Mutating an antibody Fv against Cas2

The target is CRISPR-associated endoribonuclease Cas2.

Target sequence: MTENMYYVAYDITDNDVRTAVIQILKNAGFTRIQKSVFCGKISGQQKKDIIEMVKTQITDNDSFYMFLACKQCFGKITIVGKPFDKEYVSNEKGAEVF

Starting Fv, numbered sequentially along each chain: VH: EVKLLESGPGLVQPSQTLSLTCTVSGFSLTSYIVSWVRQPPGKGLEWIAAIGIFGNTEYNSALKSRLSINRDTSKSQVFLKMNSLQTEDTAIYFCTRGVGLEGLDYWGPGTMVTVSS VL: DIQMTQSPPSLSASLGDKVTITCQASQDIFGEVAWYQQKPGKAPRQLIRYASKLALGTPSRFSGSGSGRDFSFSISNVASEDIASYYCLQYTTPYTFGAGTKLEIK

All structures here are computed, so read every effect on binding as a prediction rather than a measurement.

Design 1. Is VH I33->T + VH F54->N + VH L101->Y predicted to enhance binding over the starting Fv, the first parent?

Result: No, predicted binding falls sharply. In the parent, VH I33 rests against target N27, VH F54 against target A28, Q46 and I50, and VH L101 against target T19, I22 and Q23. The variant cannot be placed reliably. Disrupted hydrophobic packing is a plausible cause, but no single mutation can be blamed.

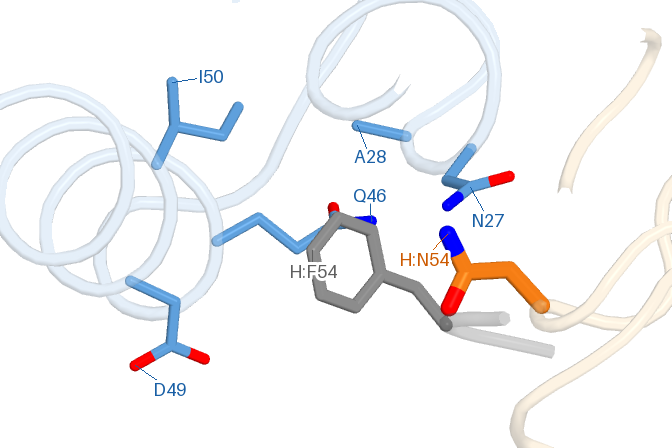
VH F54->N near target A28, Q46 and I50, with the old side chain gray, the new one orange and target residues blue. Throughout, dashed lines are the polar contacts of just the one model drawn; only those that persist from model to model count as bonds in the text.

Design 2. Claim: VH I53->L + VH L101->K + VL Y91->L and the parent are predicted to bind about equally. True or false?

Result: False; modelled binding is far worse, with no dependable pose. The parent's VH I53 lies against target N27 and A28, and the VL Y91 backbone hydrogen-bonds to target K26. Lysine at VH 101 would bring a charge beside nonpolar target I22, which may be costly, though it is not tested alone.

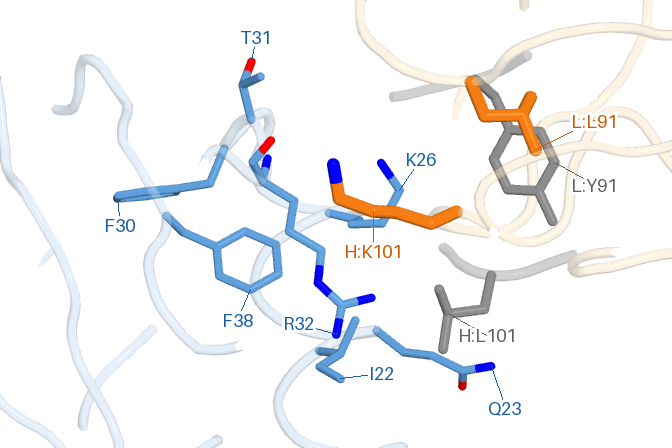
VH L101->K + VL Y91->L, overlaid on the parent's pose, near target I22, Q23 and K26.

Design 3. What is the predicted binding outcome of VH N56->Q?

Result: No meaningful shift. The asparagine only grazes target A28 and G29, while the longer glutamine hydrogen-bonds to the backbone of target A28. That bond may do little more than replace one with water.

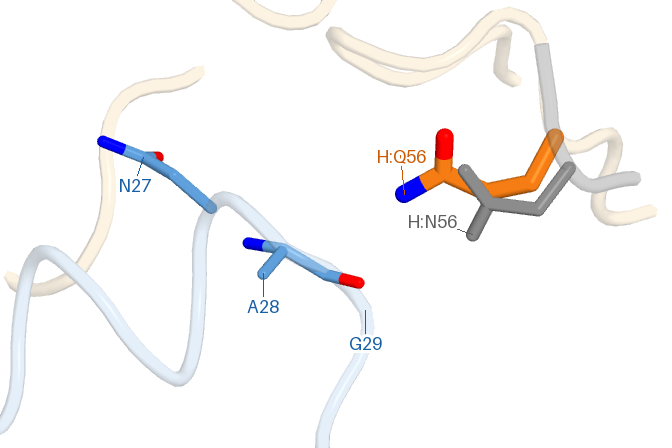
VH N56->Q near target N27, A28 and G29.

Design 4. Is VH I53->A expected to make the Fv stickier to the target?

Result: No, it is predicted to be less sticky. Alanine still touches target N27 and forms a backbone-to-backbone hydrogen bond with it, but loses isoleucine's contact with target A28. The larger side chain probably fills this spot better.

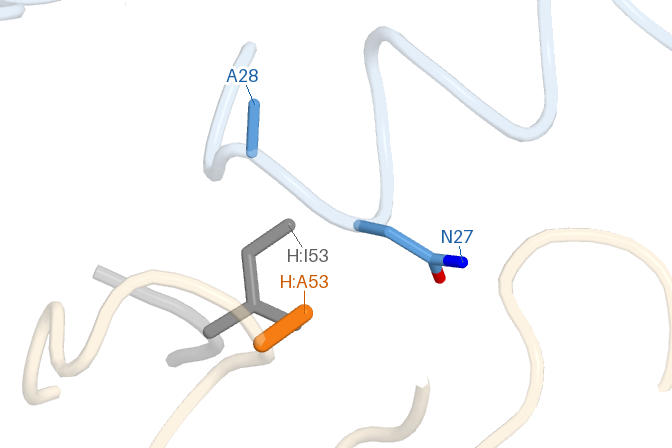
VH I53->A beside target N27 and A28.

Design 5. Does VH G52->Y + VH N56->Q enhance predicted binding?

Result: Yes, and this design becomes the parent. Glycine at VH 52 makes no lasting contact, whereas tyrosine lies against target A28 and G29, small residues that leave room for a ring. VH Q56 hydrogen-bonds to target Q46. New backbone hydrogen bonds also link VH I53 to target N27, and VH G100 and L101 to target Q23. Since VH N56->Q alone changes little, the tyrosine probably drives the gain, by itself or together with the glutamine.

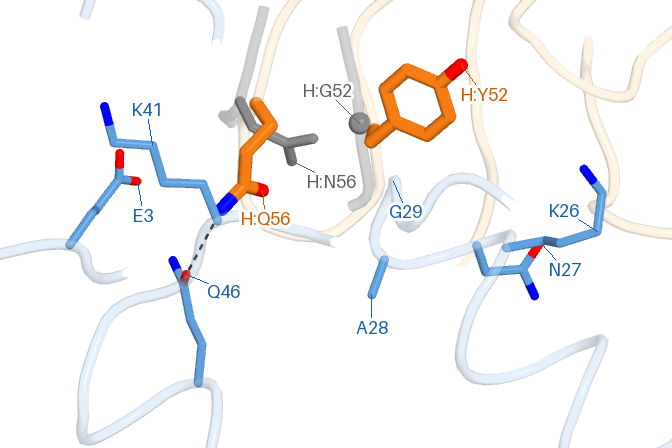
VH G52->Y + VH N56->Q near target A28, G29 and Q46.

Design 6. Claim: VH E58->Q leaves predicted binding about equal to the parent's. True or false?

Result: False; it is predicted to bind better and becomes the parent. Both side chains touch target Y88, but glutamine also hydrogen-bonds to that residue's backbone. Its amide can donate a hydrogen bond where glutamate's carboxylate cannot. Shedding a negative charge near the acidic stretch around target E87 may help too.

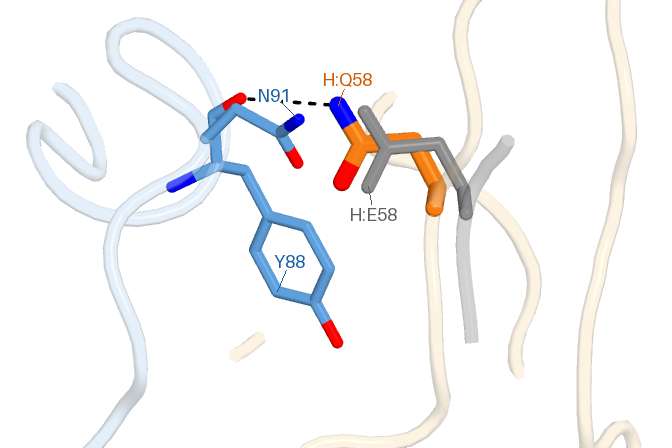
VH E58->Q near target Y88 and N91.

Design 7. What does VH S31->D + VL P94->M do to computed binding?

Result: There is no real change. The serine's faint touch on target N27 disappears with aspartate, and methionine sits against target Y88 as proline does. The VL T92 backbone gains a hydrogen bond to target K26, while VH I53 loses target A28 and VL D1 loses target Y88. These shifts may offset one another.

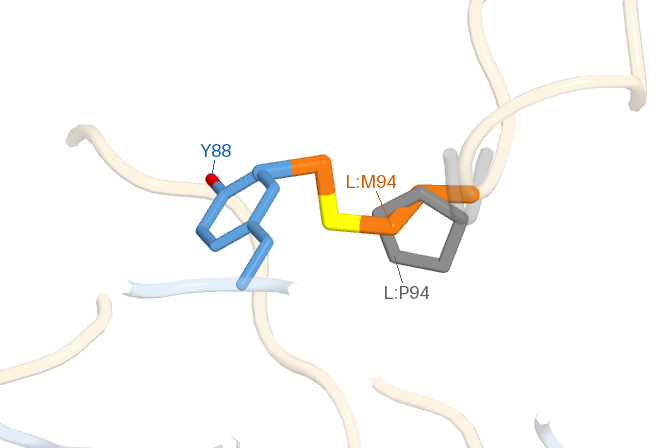
VL P94->M beside target Y88.

Design 8. Does VH Y52->K + VH Q56->N + VH G100->D make the modelled Fv stickier?

Result: No, it is predicted to be far less sticky, and its placement is uncertain. In the parent, VH Y52 covers target N27 to G29, VH Q56 hydrogen-bonds to target E3, Q46 and the K41 backbone, and the VH G100 backbone bonds to target Q23 and N27. Losing the ring, shortening the amide side chain or crowding the glycine's site could each contribute.

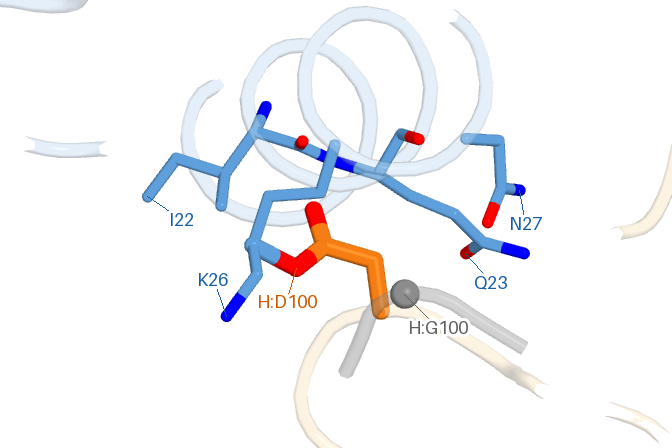
VH G100->D near target Q23, K26 and N27.

Design 9. Is binding predicted to improve with VH Q56->Y + VH G100->Y + VL Y50->S?

Result: No, predicted binding drops steeply, and no trustworthy pose emerges. VL Y50 has no stable target contact in the parent, so suspicion falls on the hydrogen-bonding VH positions. Both designs that replace VH G100 fare badly, suggesting a tight fit against the target helix, but both also replace VH Q56.

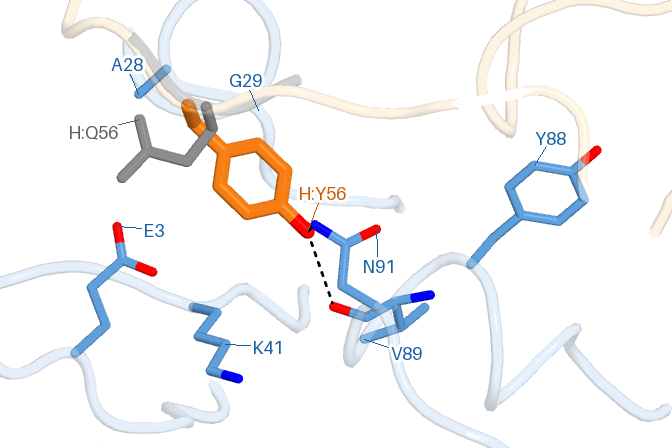
VH Q56->Y near target E3, A28, G29 and K41.

Design 10. Claim: VH I33->L + VL F30->Y matches the parent in expected binding. True or false?

Result: False; it is expected to bind worse. Leucine loses isoleucine's contact with target N27, and tyrosine keeps target R32 and K35 but loses Q34. Other contacts slip too, including VH G100 with target Q23 and VL T93 with target Y88. Even conservative swaps seem to disturb the fit, though their effects cannot be separated here.

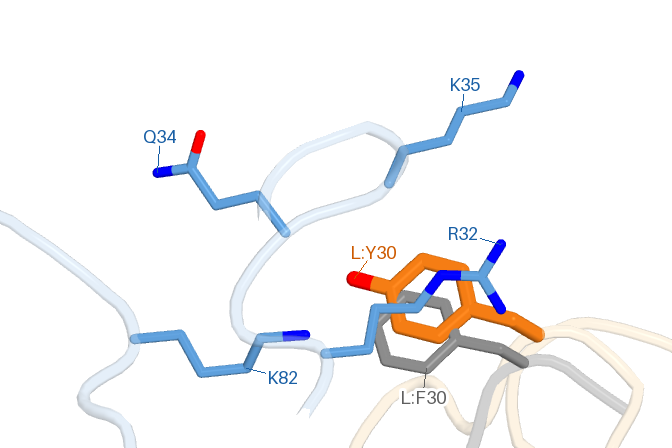
VL F30->Y near target R32, Q34 and K35.

Design 11. What is the modelled binding outcome of VH E102->G + VL Y91->F?

Result: No appreciable shift. The glutamate only brushes target Q23, so glycine gives up little. VL 91 bonds to target K26 through its backbone, which phenylalanine preserves. Some contacts fade elsewhere, including VH G100 with target Q23, at no evident cost.

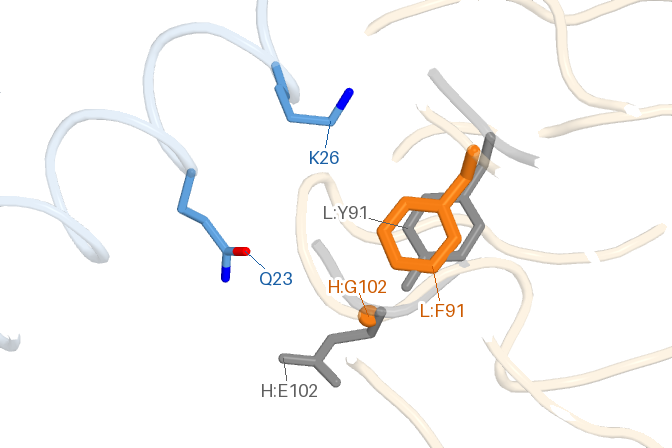
VH E102->G + VL Y91->F near target Q23 and K26.

Design 12. Is the Fv predicted to be stickier with VL Y50->W?

Result: No, it is modelled as about equally sticky. Neither ring holds a contact with the target, so the larger one apparently has nothing to add. VH I53 loses its touch on target A28 here too, so that loss alone probably does not explain design 4.

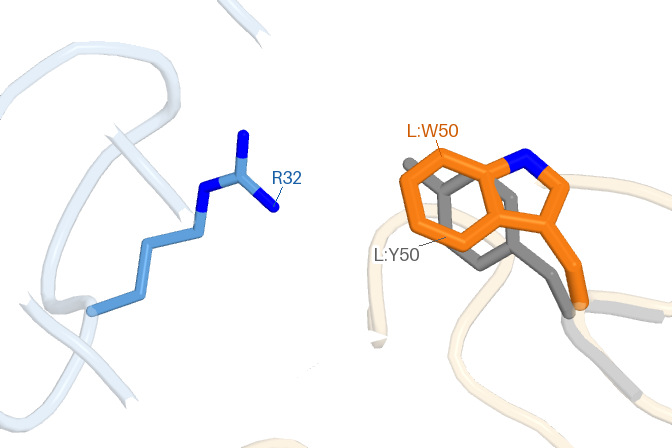
VL Y50->W near target R32.

Design 13. Does VH Y52->F + VH E102->G + VL P94->N enhance computed binding?

Result: No, it is essentially unaltered. Phenylalanine covers target N27, A28 and G29 as tyrosine does, suggesting that the ring matters more than the hydroxyl. VH 102 stays at the fringe of target Q23. Asparagine adds a hydrogen bond to target Y88, while VL D1 loses its own bond to that residue.

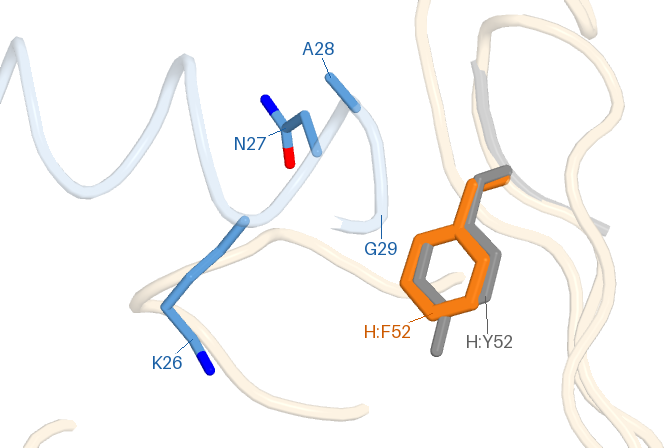
VH Y52->F near target N27, A28 and G29.

Design 14. Claim: VH Q58->K + VL Y91->F + VL P94->A and the parent have similar predicted binding. True or false?

Result: False; the variant is predicted to bind better and becomes the parent. The long lysine keeps glutamine's contacts with target Y88 and adds hydrogen bonds to target N91 and the V89 backbone. VL A94 forms a backbone hydrogen bond to target Y88, perhaps using the NH that proline lacks, and VL F91 retains the bond to target K26. In the framework, VH K64 gains a salt bridge with target E87, and the VH L67 backbone bonds to target K93. Design 11 suggests that VL Y91->F adds little, but no mutation is isolated.

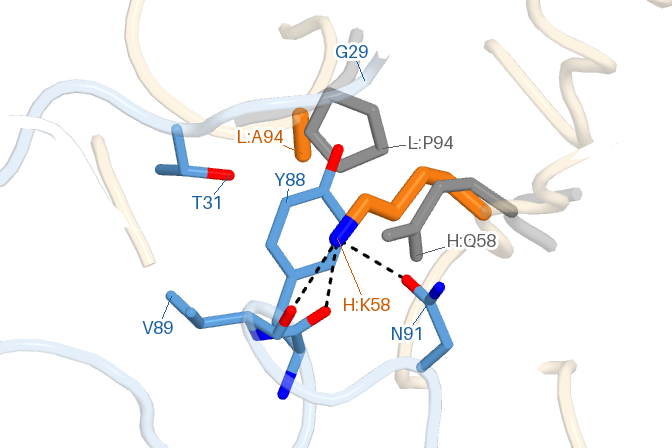
VH Q58->K + VL P94->A near target Y88, V89 and N91.

Design 15. What binding outcome is predicted for VH Y52->G + VH T57->K + VH K58->Q?

Result: A large reduction. Glycine gives up the ring's packing against target A28 and G29. Glutamine bonds to target Y88 and the G29 backbone but no longer reaches V89 or N91. VH Q56 loses target E3 and K41, and the VH K64 salt bridge breaks. VH 57 goes from skimming target N91 to forming a backbone hydrogen bond with it, evidently too little to compensate.

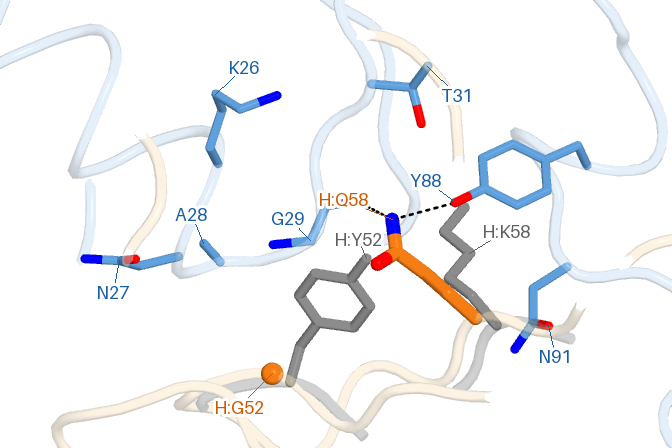
VH Y52->G + VH K58->Q near target A28, G29, Y88 and N91.

The best overall is design 14, which carries VH G52->Y + VH N56->Q + VH E58->K + VL Y91->F + VL P94->A. It is predicted to bind far better than the starting Fv, with a confidently modelled interface.

Final Fv: VH: EVKLLESGPGLVQPSQTLSLTCTVSGFSLTSYIVSWVRQPPGKGLEWIAAIYIFGQTKYNSALKSRLSINRDTSKSQVFLKMNSLQTEDTAIYFCTRGVGLEGLDYWGPGTMVTVSS VL: DIQMTQSPPSLSASLGDKVTITCQASQDIFGEVAWYQQKPGKAPRQLIRYASKLALGTPSRFSGSGSGRDFSFSISNVASEDIASYYCLQFTTAYTFGAGTKLEIK

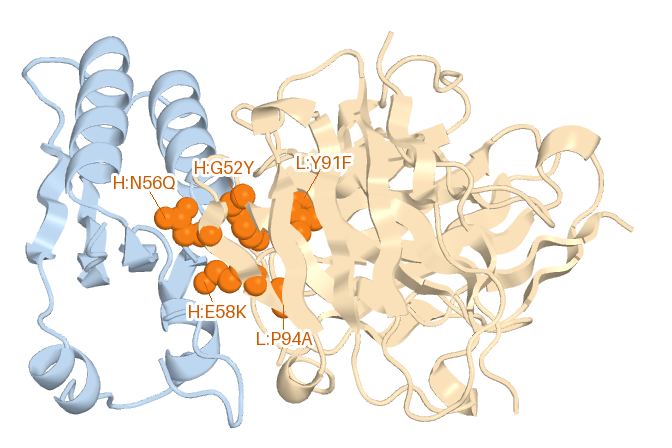
The final complex, with the target pale blue, the Fv pale orange and side chains that differ from the start as orange spheres.

Around target N27 to G29, the predictions favor an aromatic ring at VH 52 and isoleucine at VH 53 and probably VH 33. Nearby, VH F54 meets target I50 and VH Q56 supplies hydrogen bonds, while VH G100 and L101 fit the helix at target I22 and Q23. VL F30 lies against target R32 and K35, and VL E32, never mutated, forms salt bridges with target K26 and R32. Along target Y88 to N91, the predictions favor a hydrogen-bond donor at VH 58, with the best outcome from lysine alongside alanine at VL 94.

They disfavor glutamate at VH 58, alanine at VH 53 and loss of the VH 52 ring. On the weaker evidence of combined mutations, they also argue against polar replacements for VH F54 or L101 and against enlarging VH G100. Peripheral sites such as VH 31, VH 102 and VL 50 offer no predicted gain in the designs tried.